# Varying a nanobody against a PPOX class F420-dependent oxidoreductase

Target, a PPOX class F420-dependent oxidoreductase from Pseudomonadota: MPEQVTWPFDPATARYVSLATYRRNGQEVRTPVWLAKFDGNYYLFSEGKAGKVKRIRANGRARLAACDLKGRIRSGWLEAQGRIVEEAELIEKVYAALRQKYRWQMKIGDFFSKISRRYHKRAIIELQVIGVA

Starting nanobody, numbered sequentially along its chain: QVQLQESGGGLVQPGGSLRLSCAASGRLGSSYARSWFRQAPGKEREFVATASGSTGAAFYADSVQGRFTVSRDNAKNTVYLQMNSLKPEDTAVYYCAIIRIPDFQPFILYWGQGTQVTVSS

All structures and binding effects here were computed, and none was tested by experiment.

## Trial 1

The binder received A33Y in CDR1, with T50S and A57G in CDR2. A33 had rested on target F112, T50 on target I108 and F112, and A57 had grazed target F111, F112 and I115.

The combination was computed to be unfavorable, so the starting design remained the baseline. Y33 still met F112, but S50 only brushed it and G57 made no lasting contact. Trimming two side chains may have loosened the fit against this hydrophobic helix, though no change was isolated.

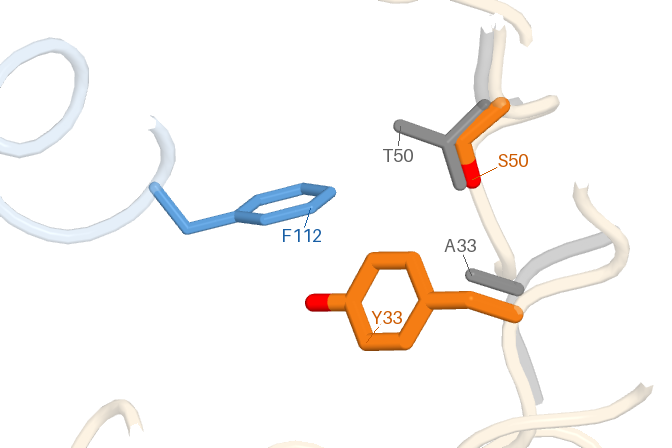
Binder T50S and A33Y near target F112, with the old binder overlaid on the new pose, old side chains gray, new ones orange and target residues blue. These views use one predicted model apiece and draw its polar contacts as dashes; some don't hold up in repeat predictions, and the text doesn't count them.

## Trial 2

Q105R replaced a binder CDR3 glutamine that lay against target W34 and F45 and hydrogen-bonded to their backbones.

The modelled interaction got stronger, and R105 entered the baseline. Arginine stayed against W34 but bonded to the backbone of target P32, while binder D103 lost its bonds to target S46 and E47. Arginine's length and hydrogen-bond donors probably suited the P32 carbonyl.

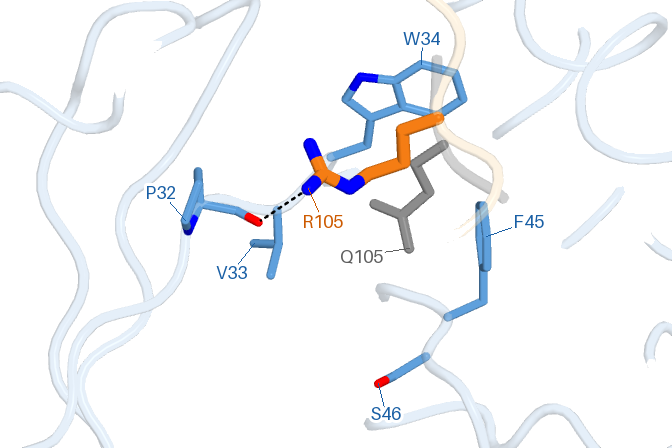
Binder Q105R with target P32, V33, W34, F45 and S46.

## Trial 3

F107Y added a hydroxyl to a binder CDR3 ring that leaned on target L69.

This gave a better predicted binder and was carried forward. Tyrosine kept the L69 contact, and binder D103 lost its salt bridge to target K52. No new bond appeared, so the contacts left the gain unexplained.

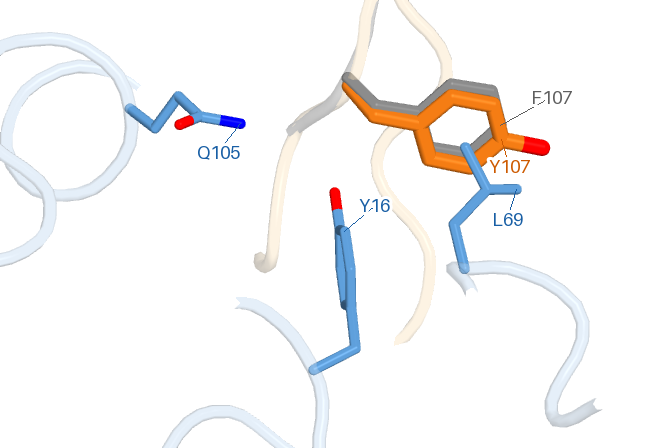
Binder F107Y with target Y16, L69 and Q105.

## Trial 4

G53W in the binder's CDR2 came with two reversions, R105Q and Y107F. G53 had no regular partner, R105 held the target's P32 backbone, W34 and F45, and Y107 touched target L69.

By the score, the variant was far inferior to the baseline. W53 found no partner, binder Q105 recovered its original bonds, and F107 spread across target Y16, P32, V33, W34 and L69. Undoing two earlier gains probably outweighed this broader contact, although tryptophan's share was unknown.

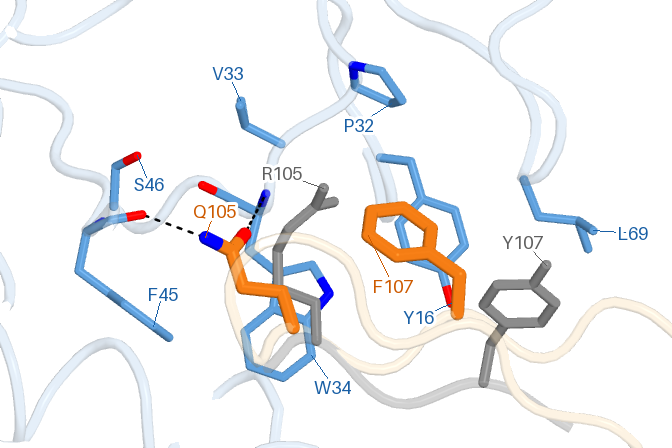
Binder R105Q and Y107F with target Y16, P32, V33, W34, F45, S46 and L69.

## Trial 5

The binder changes were A51I, R105V and Y107F. A51, in CDR2, had skimmed target F112, while R105 bonded to target P32 and Y107 rested on target L69.

The design was much less likely to bind, by the model, and was dropped. I51 remained peripheral, F107 added target Y16 and P32, and V105 touched target W34 and F45 without bonding to P32. Binder P106 also lost its backbone bond to target Q105. These lost bonds were plausible causes.

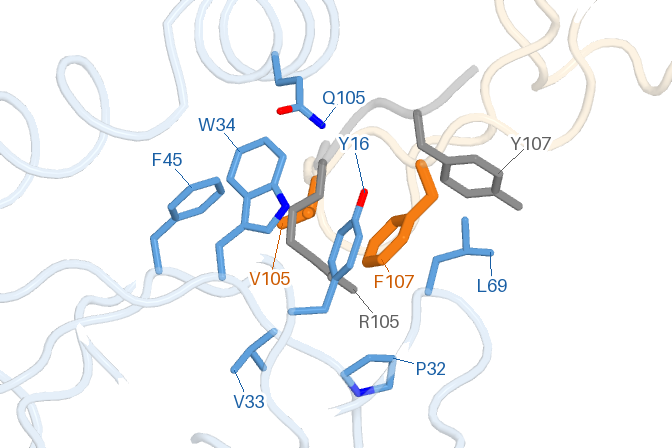
Binder R105V and Y107F with target Y16, P32, V33, W34, F45, L69 and Q105.

## Trial 6

R105V was made alone, replacing the binder side chain that lay along target W34 and F45 and bonded to P32.

The modelled interaction became much weaker, and arginine stayed. Valine retained both aromatic neighbors, but its side chain could not donate a hydrogen bond. Hydrophobic contact alone was apparently insufficient here.

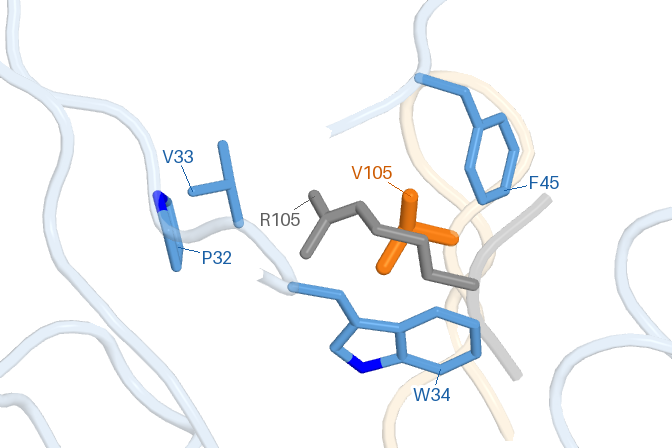
Binder R105V with target P32, V33, W34 and F45.

## Trial 7

Binder S52I, R105I and I108Q were combined. S52, in CDR2, had touched target F112, R105 had bonded to target P32, and the binder's I108, in CDR3, had rested on target W104.

The result was a far poorer predicted binder, leaving the baseline unchanged. The pose shifted, and I52 reached target F111, F112 and I115. However, Q108 lost W104, I105 lacked the P32 bond, and binder P106 let go of target Q105. As with valine, a nonpolar residue at 105 may have contributed.

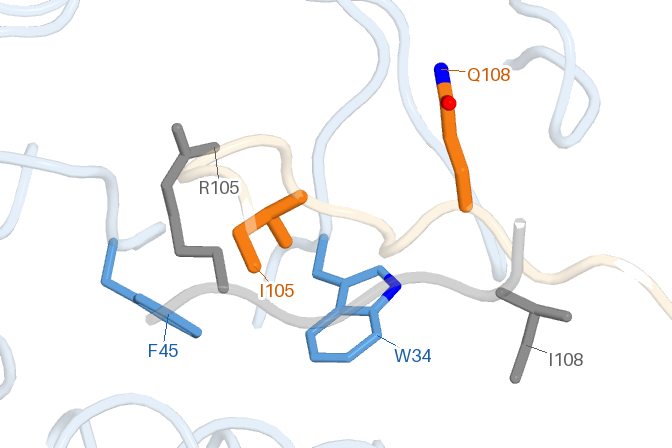
Binder R105I and I108Q near target W34 and F45, with the old binder overlaid on the new pose.

## Trial 8

S52H was paired with two binder CDR3 changes, I99L and I108V. S52 had contacted target F112, I99 had grazed target W104 and I108, and binder I108 had leaned on W104.

Together they were computed to be favorable, and all three joined the baseline. H52 lay against F112, L99 stayed marginal, and V108 only brushed W104. Binder D103 also no longer sat near the like-charged target E47. Ring-to-ring contact or reduced repulsion might have helped, but no single change could be credited.

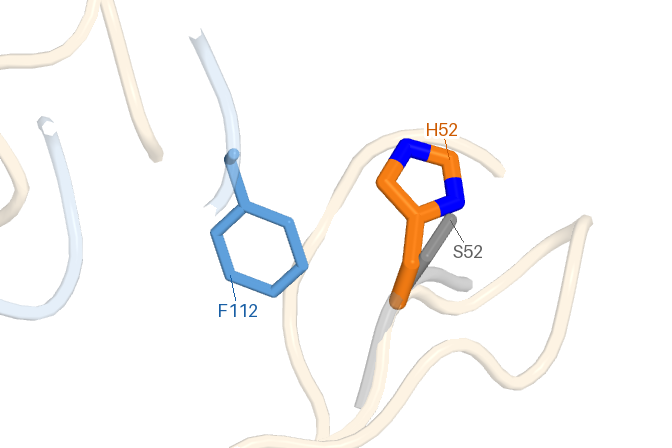
Binder S52H with target F112.

## Trial 9

The binder's CDR3 received I101S, F104Y and V108F. I101 had pressed on target F112, F104 had nestled among target G109, F112, S113, S116 and R118, and V108 had skimmed target W104.

This set scored as greatly inferior and was discarded. S101 lost F112, Y104 kept its neighbors except S116, and F108 met target Q105. Reduced hydrophobic cover of F112 was one possible reason.

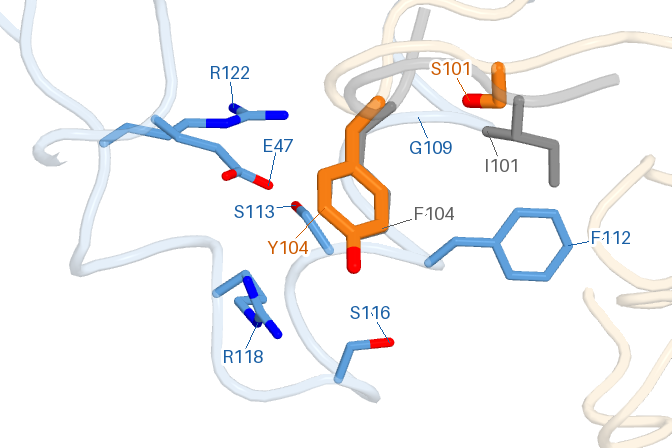
Binder F104Y and I101S with target E47, G109, F112, S113, S116, R118 and R122.

## Trial 10

L99V, F104E and R105E were made in the binder. L99 had lightly touched target W104 and I108, F104 had covered the target surface around F112, and R105 had bonded to target P32.

Binding became far less likely, by the model, so the baseline held. V99 settled on target W104, E104 formed a hydrogen bond to target S113 and a salt bridge to R122, and E105 bonded to the target's W34 backbone. The new polar contacts seemingly could not replace the aromatic packing and the P32 bond.

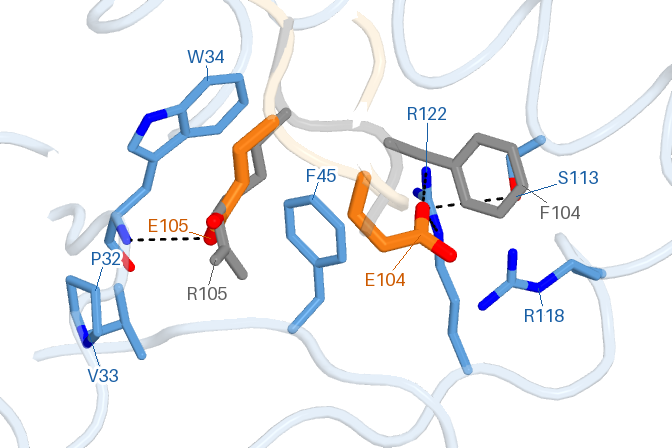
Binder F104E and R105E with target P32, V33, W34, F45, S113, R118 and R122.

## Trial 11

Binder T50Q, I101P and F104Y altered three residues that all touched target F112, with T50 also meeting target I108.

The changes were computed to be highly unfavorable and were not kept. The model could not place the nanobody reliably, so no new contacts could be trusted. Crowding at 50 or a loop distorted by proline remained only conjectures.

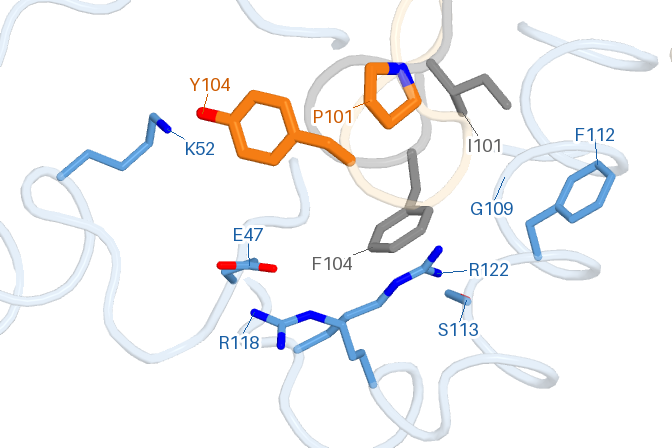
Binder F104Y and I101P with target E47, K52, G109, F112, S113, R118 and R122.

## Trial 12

D103E lengthened an acidic binder CDR3 residue that had only grazed target F45.

The modelled interaction was essentially unchanged, and the baseline kept aspartate. Glutamate formed a salt bridge with target K52, whose benefit may have been offset by the costs of shedding water and restraining two flexible side chains.

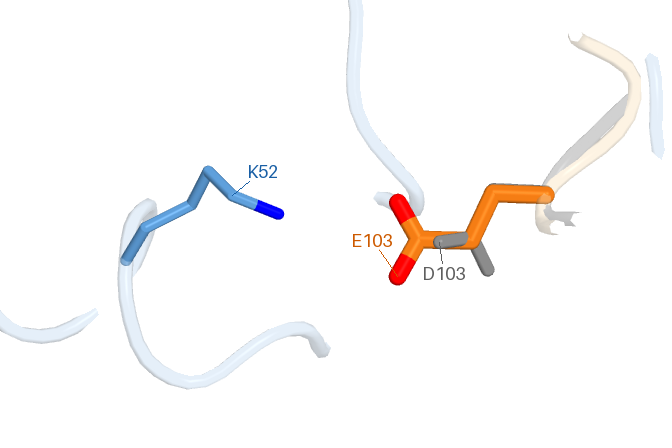
Binder D103E with target K52.

## Trial 13

A58W enlarged a binder CDR2 residue that sat just within reach of target F111.

It made a poorer predicted binder, and alanine was retained. Tryptophan still only brushed F111, so its bulk added no useful packing. The contacts did not reveal why it carried a penalty.

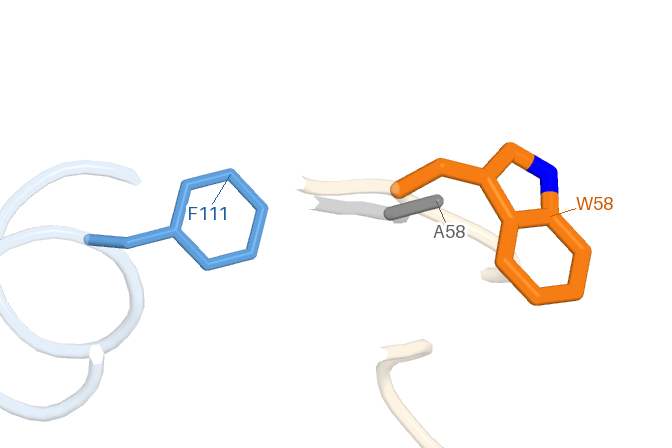
Binder A58W with target F111.

## Trial 14

Y107V replaced the binder ring resting on target L69 with a short, branched side chain.

The variant was inferior by the score, so tyrosine stayed. Valine lost L69 and merely skimmed target Y16, suggesting that it was too short to span this gap.

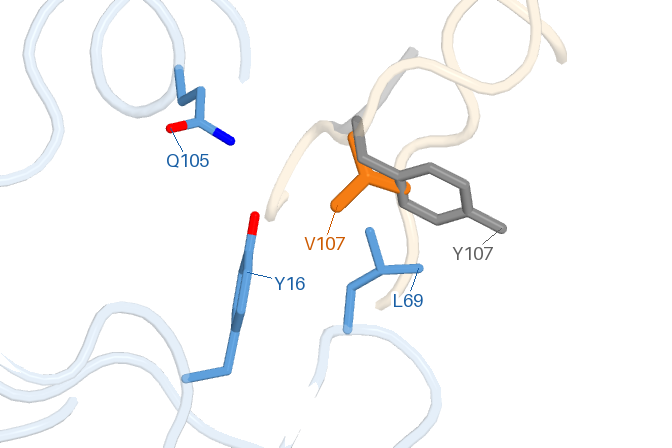
Binder Y107V with target Y16, L69 and Q105.

## Trial 15

The binder took A51V, D103Y and P106I. A51 and D103 had grazed target F112 and F45, respectively. P106, in CDR3, had fitted among target W34, Q105, I108 and G109, with a backbone bond to Q105.

The modelled interaction weakened sharply, and the baseline stood. V51 lost contact and Y103 stayed peripheral, while I106 kept proline's partners and added target W104. Binder R105 switched its bond from target P32 to F45 and approached the positively charged target K52. Losing proline's rigidity might have displaced it, though the changes were not separated.

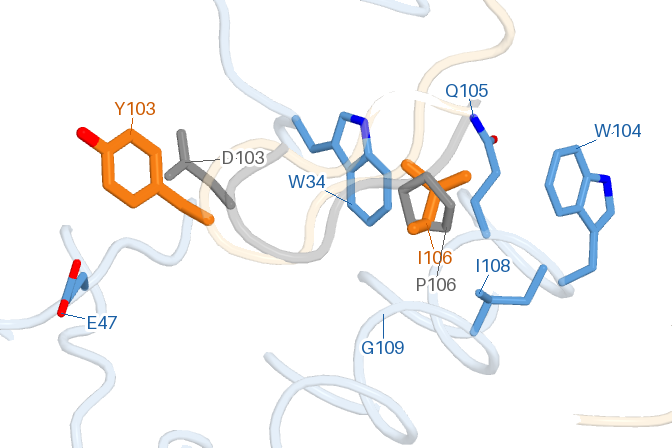
Binder P106I and D103Y with target W34, E47, W104, Q105, I108 and G109.

## Trial 16

T50R put a long, charged side chain where the binder's threonine had touched target I108 and F112.

The design was far less likely to bind, by the model, and was rejected. No dependable pose emerged. Arginine was probably too large and polar for this hydrophobic site, consistent with the glutamine-containing variant of trial 11.

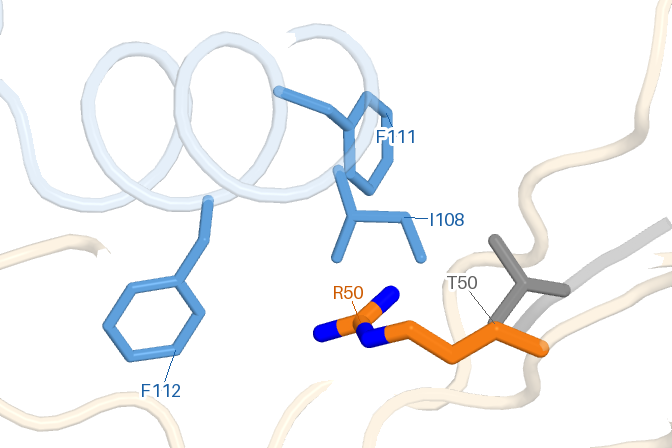
Binder T50R with target I108, F111 and F112.

## The best design and what the target wants

The best design came from trial 8 and carried S52H, I99L, Q105R, F107Y and I108V. It was a far better predicted binder than the start, with a confidently modelled interface.

Final sequence: QVQLQESGGGLVQPGGSLRLSCAASGRLGSSYARSWFRQAPGKEREFVATAHGSTGAAFYADSVQGRFTVSRDNAKNTVYLQMNSLKPEDTAVYYCAILRIPDFRPYVLYWGQGTQVTVSS

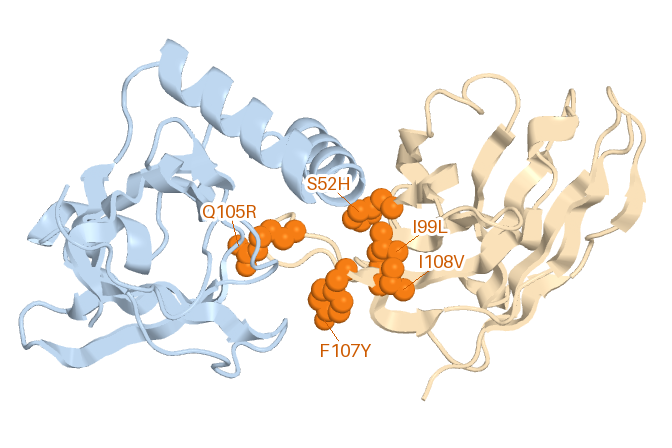
The final complex, with the target pale blue, the binder pale orange and side chains differing from the start as orange spheres.

The predictions favored hydrophobic cover of the target helix bearing W104, I108, F111 and F112. Binder framework residues F37 and F47 met W104, F47 and F59 met I108, and A57 and F59 met F111. Target F112 was surrounded by binder A33, T50, H52, I101 and F104. Position 50 appeared to need a compact side chain, while a hydrophobic residue at 101 and phenylalanine at 104 were supported only by combined changes.

At the neighboring target strands and loops, the predictions favored binder R105 reaching the P32 backbone across W34, and Y107 resting on L69. Between them, binder P106 packed against target W34 and bonded to target Q105.

The predictions argued against replacing the binder's R105, shrinking Y107, placing long polar residues at 50 or adding bulk at 58. A new salt bridge or broader contact did not by itself signal better predicted binding.